Engineer: The target is a DUF982 domain-containing protein from the Rhizobium/Agrobacterium group.

Target sequence: MTSVTGATAISDHSAFWKKPISIDLDTGERMVLRSPQDALYALVSDWPVNGGVHQQRAIDFCRAWLAGRMPAETVRQAFILAALEAGLSINDDDDDGAGSPF

Starting nanobody, numbered sequentially: QVQLQESGGGLVQAGGSLRLSCAASGSISSIAPRGWYRQAPGKEREFVATIKGSGSTEYADSVKGRFTISRDNAKNTVYLQMNSLKPEDTAVYYCAVGGFFSSNPGGELTYWGQGTQVTVSS

A model of the two together, with the target as the first chain:
């Protein structure tokens, strides 16, 4: 029997991404993000742009993740777009094929 | 799972100084902003200072130039140096990690300490 309403409530929701994301801030500091929790902290308190479209979408995805409605790896992808929008340098692992035009 | 323990409060004369410390037990992301709020009797809790993951700082106008926030990530500890204290600074000071800073909407992922009393006598 399919679980209709509780499927996203499985307690072993991995809080961590399979691979972290490193970004270089324009202050020279490096920020290493390991989870949607880290992404939300960065997006709301330390973000170098104000009101970016991808920034807001990533915030919304982080909040959906907190509510149990969004996979962590989907948030990771949204965060990468927000970082690119902000002009931040990303030191990401090879599974970030979305960062390549091809 | 994260617990915050404030220390360094006490009684001090006006014009004096205190240094508050907030040590975290458990793992805290270095990305999480840290900060201090205070609450005087009969008043609402108010923002005092924050230090963000980037290292940038923000202060309430009432404490600018007198208070300095800093942190030591290796010790999981944030500090508030309070100089030129005034009786109006008398309050319970709360350490926070996460969301109750002036720029952080909603307060998500916020952890609070139990508070430490600061009393400034005239």
């Amino acid at each position: 029997m399919t679980s209709v309403t509780g499927a996203t409530a499985i307690s072993d929701h991995s809080a961590f991404w399979k691979k972290p994301i490193s970004i270089d801030l324009d202050t020279g500091e490096r920020m290493v993000l390991r989870s949607p929790q880290d992404a939300l902290y960065a997006l709301v308190s330390d973000w170098p742009v104000n009101g970016g479209v991808h920034q807001q979408r990533a915030i919304d995805f982080c909040r959906a993740w907190l509510a149990g409605r969004m996979p962590a790896e989907t948030v990771r992808q949204a965060f990468i777009l927000a970082a690119l929008e902000a002009g931040l340098s990303i030191n990401d692992d090879d599974d970030d094929g979305a960062g390549s035009p091809f | 799972q994260v617990q915050l323990q404030e220390s360094g409060g006490g009684l001090v004369q006006a014009g004096g100084s205190l240094r508050l410390s907030c040590a975290a037990s458990g793992s805290i992301s270095s990305i999480a902003p840290r900060g201090w709020y205070r609450q005087a009797p009969g008043k609402e809790r108010e923002f005092v200072a924050t230090i963000k993951g980037s290292g940038s700082t923000e202060y309430a106008d009432s404490v600018k130039g007198r208070f300095t926030i800093s942190r030591d990530n290796a010790k999981n500890t944030v500090y508030l140096q309070m100089n030129s204290l005034k009786p109006e600074d008398t309050a319970v000071y709360y350490c926070a990690v996460g969301g109750f800073f002036s720029s952080n909407p909603g307060g998500e992922l916020t952890y609070w300490g139990q508070g430490t009393q600061v009393t400034v006598s005239s």

Analyst: Every structure and binding effect here comes from computation rather than experiment.

Engineer: Binder L109, in CDR3, packs against target Q37, Y41 and L66, and its backbone hydrogen-bonds to Y41. Should I worry about L109W?

Analyst: Yes, binding is predicted to worsen. The tryptophan finds no stable contact, the binder shifts, and its E108 loses a salt bridge to target R63. In this setting, too little seems to replace what is lost.

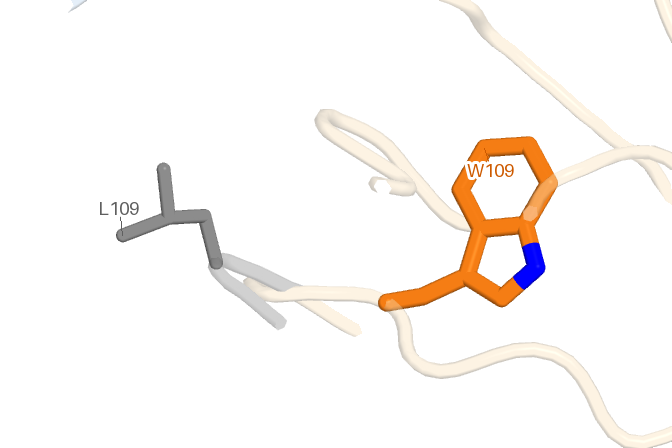
L109W, with the old binder overlaid on the new pose, the old side chain gray and the new orange; target residues, otherwise blue, are too distant to appear. Dashes in these pictures mark polar contacts in a single prediction; only those that persist from model to model count as bonds in the text.

Engineer: Does I31W/L109Y improve affinity? Besides replacing that leucine, it changes CDR1's I31, which lies against target M31, D38, Y41 and A42.

Analyst: No, predicted affinity drops. W31 reaches target L25 and L33 but leaves D38 and Y41, while Y109 makes no lasting contact. The binder moves, and CDR2 loses hydrogen bonds to target S45 and D46. Either bulky ring could be responsible.

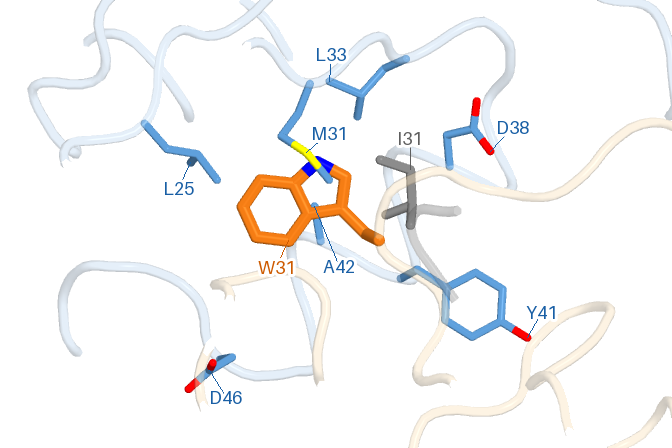
I31W, with target L25, M31, L33, D38, Y41 and A42.

Engineer: How does binding shift with E108F? This CDR3 glutamate pairs with target R63 and touches L66.

Analyst: It shifts downward in the model. The phenylalanine settles against target L40, and binder L109 comes away from Y41 and L66. That hydrophobic contact probably cannot repay the lost packing and salt bridge.

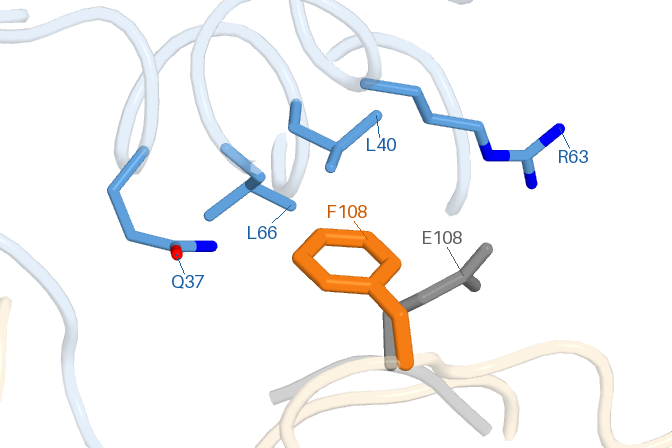
E108F, with target Q37, L40, R63 and L66.

Engineer: How does I31F alone compare with the baseline, our best so far, where isoleucine covers target M31, D38, Y41 and A42?

Analyst: It is predicted to bind more weakly. The ring gains target V32 and L33 but gives up Y41, and binder K52 and G53 lose hydrogen bonds to target S45 and D46. A larger residue here may unsettle CDR2.

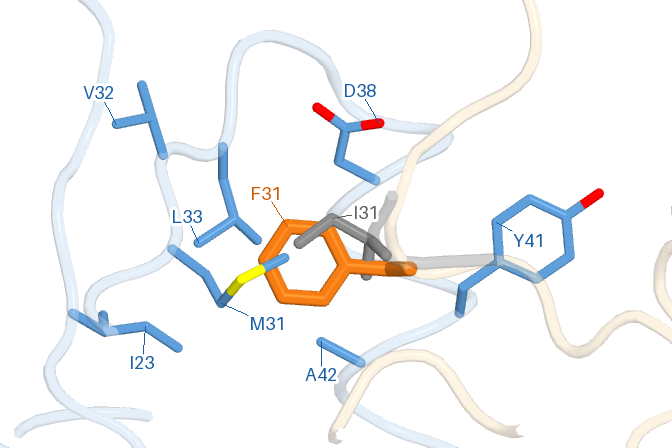
I31F, with target M31, V32, L33, D38, Y41 and A42.

Engineer: CDR2's S54 hydrogen-bonds to target D46 through both backbone and side chain. What is S54N likely to do?

Analyst: Likely diminish binding. The modelled pose is too uncertain for its contacts to explain why.

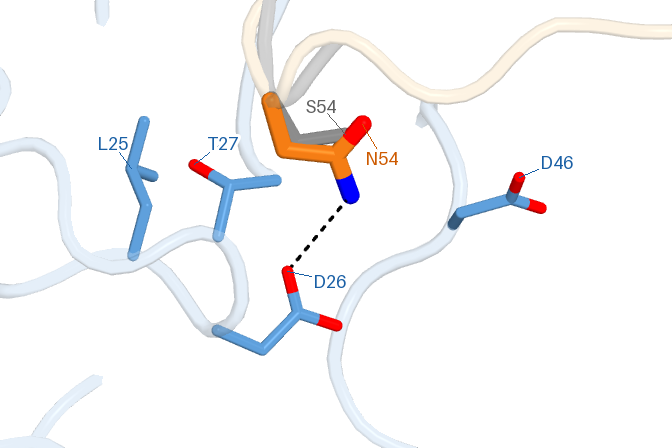
S54N, with target L25, D26, T27 and D46.

Engineer: Could S54F/N104D wreck binding? It replaces the same serine and a CDR3 asparagine that only grazes target V44.

Analyst: No, it should enhance binding, and this candidate becomes the baseline. F54 keeps the backbone bond to target D46 and packs against I23, L25, A42, D46, W47, P48 and L88. D104 has no consistent partner. The pose changes, and binder S29 trades target D38 for the backbone of V32. Burying a ring in that largely hydrophobic pocket is the likely gain, though this pair cannot separate the two substitutions.

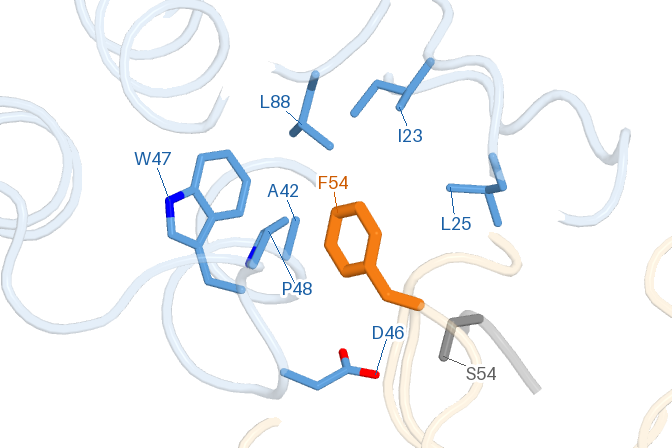
S54F, with target I23, L25, A42, D46, W47, P48 and L88.

Engineer: CDR2's K52 now rests against target D46. Does K52N improve affinity?

Analyst: No, predicted affinity drops sharply. Asparagine hydrogen-bonds to the backbone of target S45 and D46, but the binder shifts, bringing its E58 near D46. Removing a positive charge and bringing two acids together may outweigh the new bonds.

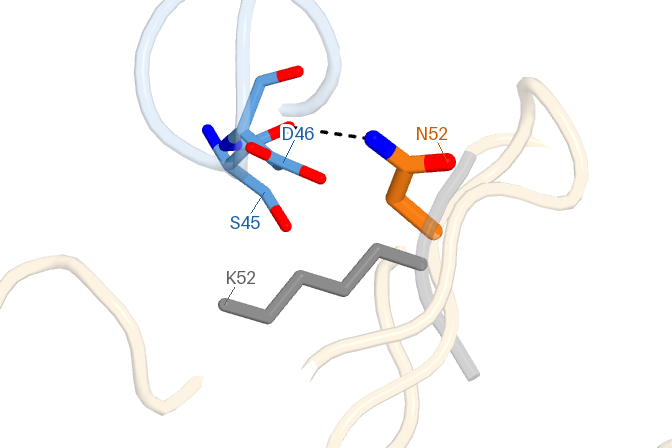
K52N, with target S45 and D46.

Engineer: Next door, binder G53 makes a backbone hydrogen bond to target D46. How does binding shift with G53K?

Analyst: Steeply downward, by prediction. The lysine lies against target M31, the D46 bond disappears, and the binder repositions. Such a long side chain probably doesn't fit where this loop meets the target.

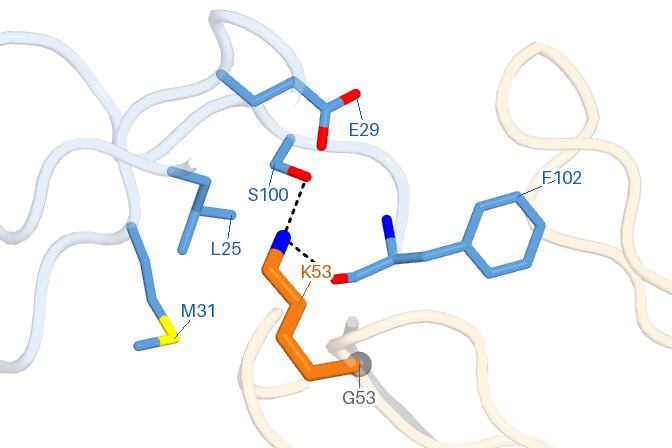
G53K, with the old binder overlaid on the new pose and target residues including L25, E29 and M31.

Engineer: How does I31L compare with the baseline, where the binder's isoleucine touches target M31, D38 and A42?

Analyst: Its modelled binding is weaker. Leucine keeps those partners and adds L33, yet binder S27 leaves target F16, and binder S29 and N73 lose hydrogen bonds to target V32 and E29. Along with the aromatic results, this suggests that isoleucine's particular shape helps seat the loop.

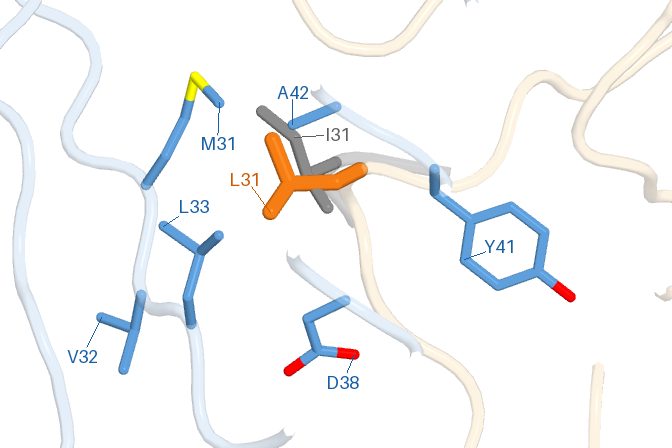
I31L, with target M31, L33, D38 and A42.

Engineer: Back to the binder's glycine and its backbone bond to target D46. What is G53S likely to do?

Analyst: Likely enhance binding, so it joins the baseline. Serine preserves that bond and adds hydrogen bonds to target S45 and the backbone of Y41. Binder S29 returns from target V32 to D38 and also packs against Y41. A small hydroxyl apparently finds polar partners where lysine lacks room.

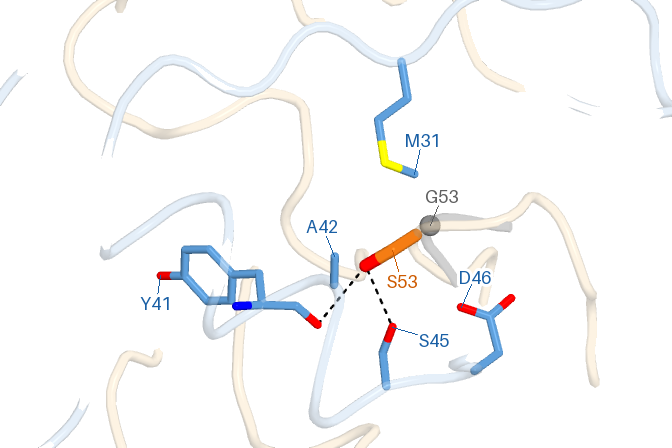
G53S, with target Y41, S45 and D46.

Engineer: CDR3's F101 has no persistent contact with the target. Should I worry about F101G?

Analyst: No, predicted binding stays about the same. Glycine makes no stable contact either, so the ring seems dispensable here. The baseline keeps F101.

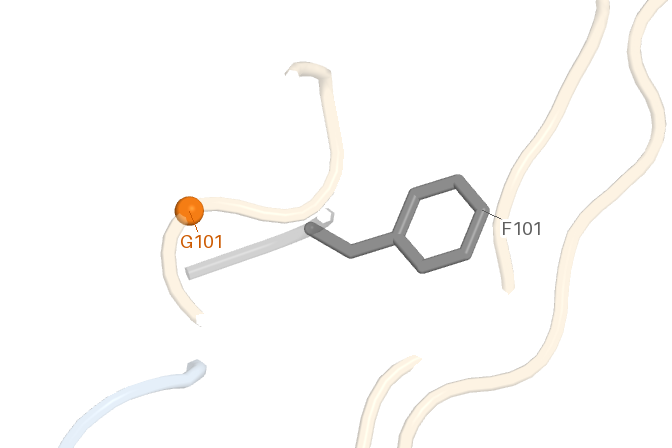
F101G, with the old binder overlaid on the new pose and no target residue near enough to draw.

Engineer: Does the reversion F54S improve affinity? The binder's ring currently sits among target L25, M31, A42, D46, W47, P48 and L88.

Analyst: No, computed affinity falls a long way. Serine offers only hydrogen bonding to target D46, the pose shifts, and binder S53 loses bonds to S45 and D46. Since D104 is still present, this isolates the phenylalanine's value: it appears to anchor the loop.

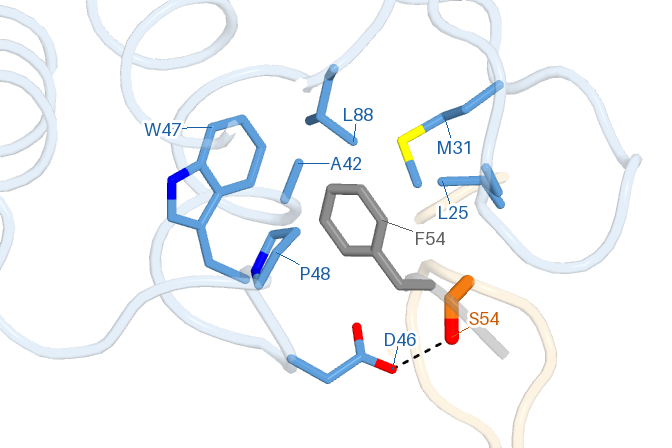
F54S, with target L25, M31, A42, D46, W47, P48 and L88.

Engineer: How does binding shift with K52I, given that the binder's lysine lies against target D46?

Analyst: It is predicted to fall heavily. Isoleucine still touches D46, although the binder moves. Like asparagine, it is shorter than lysine and uncharged, so reach or positive charge probably matters beside this aspartate.

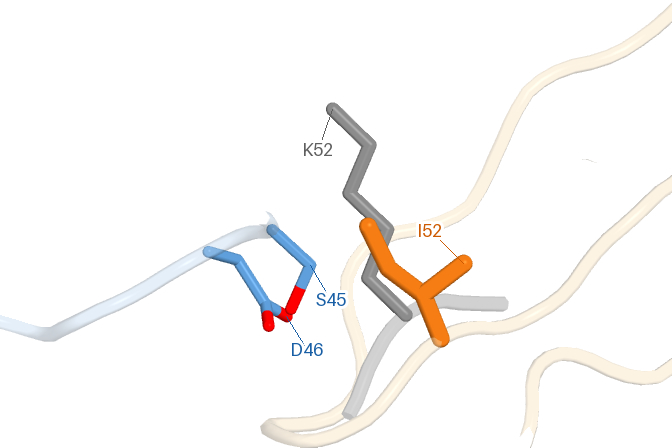
K52I, with target S45 and D46.

Engineer: How does L109W compare with the present baseline? The binder's leucine now packs against target Y41 and hydrogen-bonds to it through the backbone.

Analyst: It is predicted to bind more tightly and is carried forward. The tryptophan again has no stable target contact, but the pose shifts and binder F100 moves onto target Q37, Y41 and L66, the patch L109 originally covered. The benefit looks indirect. The same substitution hurt the starting design, where F100 didn't step in, so its effect seems to depend on the rest of the binder.

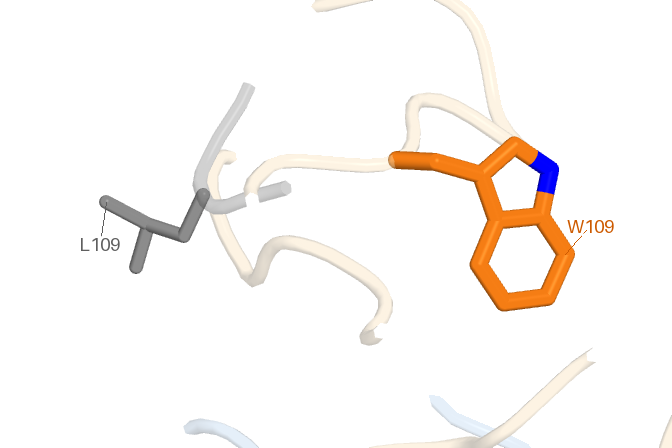
L109W, with the old binder overlaid on the new pose and no target residue near enough to draw.

Engineer: What is K52R/S56V likely to do? Both CDR2 residues touch target D46, and S56 hydrogen-bonds to it through backbone and side chain.

Analyst: Likely diminish binding. Arginine still touches D46, and valine keeps the packing and backbone bond but has no hydroxyl to offer. Binder S53 loses its bonds to target S45, and framework R71 its salt bridge to target E29. The missing hydroxyl or the bulkier arginine could be the cause.

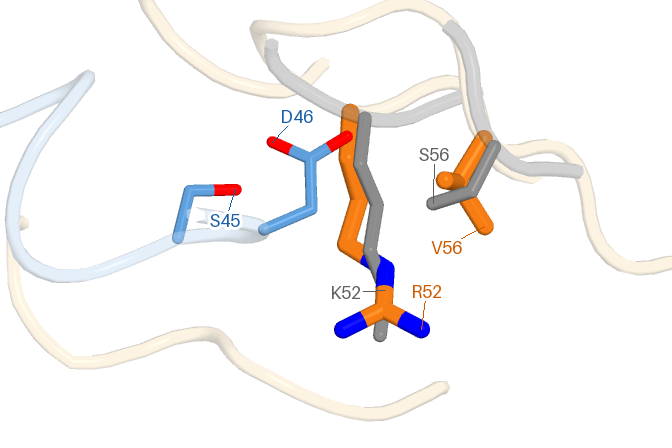
K52R/S56V, with target S45 and D46.

Engineer: Should I worry about S53T/F54Y? Binder S53 hydrogen-bonds to target S45 and D46, while F54 fills the hydrophobic pocket.

Analyst: Yes, binding is predicted to worsen greatly. Threonine only brushes the target. Tyrosine hydrogen-bonds to the backbone of target A42 but loses W47, P48 and L88, and binder G55 releases D46. The added methyl or the added hydroxyl may be too much for this snug site, but the pair doesn't reveal which.

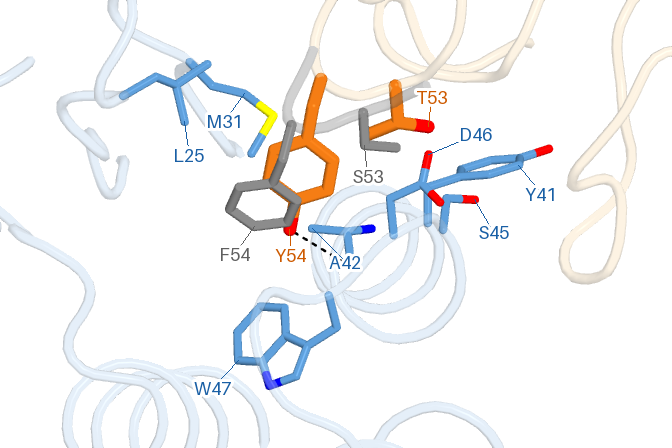
S53T/F54Y, with target L25, M31, Y41, A42, S45, D46 and W47.

Engineer: CDR1's S29 hydrogen-bonds to target D38 and packs against Y41. Does S29F improve affinity?

Analyst: No, predicted affinity drops markedly. The ring leaves both partners for target Q37, although binder P33 gains contact with Y41. A small hydrogen-bond donor probably suits that aspartate better.

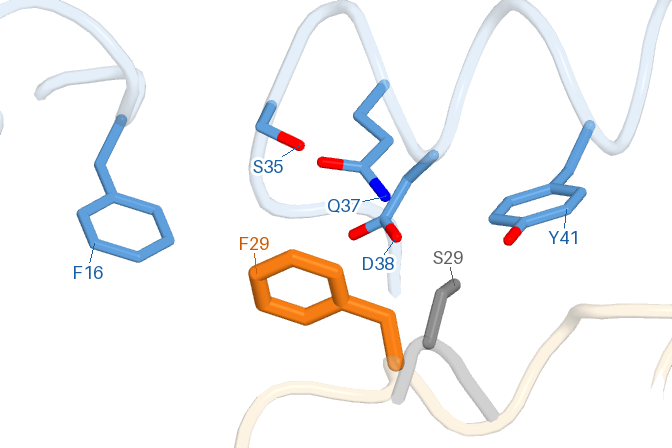
S29F, with target Q37, D38 and Y41.

Engineer: Which design comes out best, and what does this target want?

Analyst: The best is G53S/S54F/N104D/L109W, with a confidently modelled interface and far better predicted binding than the start.

Final sequence: QVQLQESGGGLVQAGGSLRLSCAASGSISSIAPRGWYRQAPGKEREFVATIKSFGSTEYADSVKGRFTISRDNAKNTVYLQMNSLKPEDTAVYYCAVGGFFSSDPGGEWTYWGQGTQVTVSS

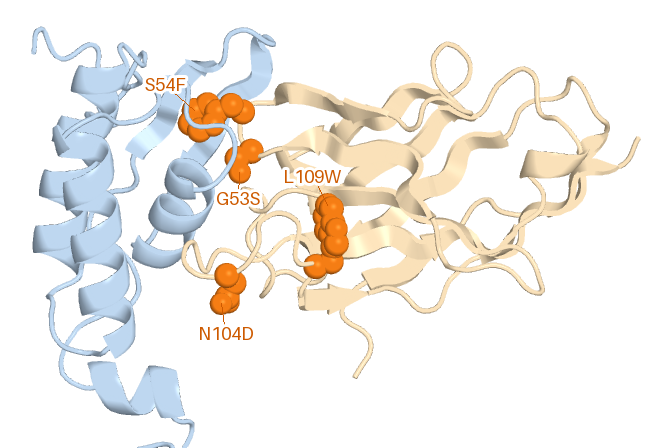
The final complex, with the target pale blue, the binder pale orange and side chains that differ from the start as orange spheres.

Analyst: The predictions favor a CDR2 built around phenylalanine at 54, filling the pocket formed by target L25, M31, A42, W47, P48 and L88. Around it, they favor lysine at 52 and serines at 53 and 56, with the loop's backbone and hydroxyls bonding to target S45 and D46.

In CDR1, they favor serine at 29 for target D38, and isoleucine at 31 against target M31, L33, Y41 and A42. In CDR3, they favor hydrophobic cover for target Q37, Y41 and L66, supplied by binder F100 when W109 accompanies the other substitutions. The ring at binder 101 looks optional, and D104 has no demonstrated benefit of its own.

They disfavor aromatics at binder 29 or 31, even leucine at 31, uncharged replacements at 52, a long side chain at 53, and a small polar residue at 54. New contacts tend not to pay when they come at the expense of the hydrogen bonds around target S45 and D46.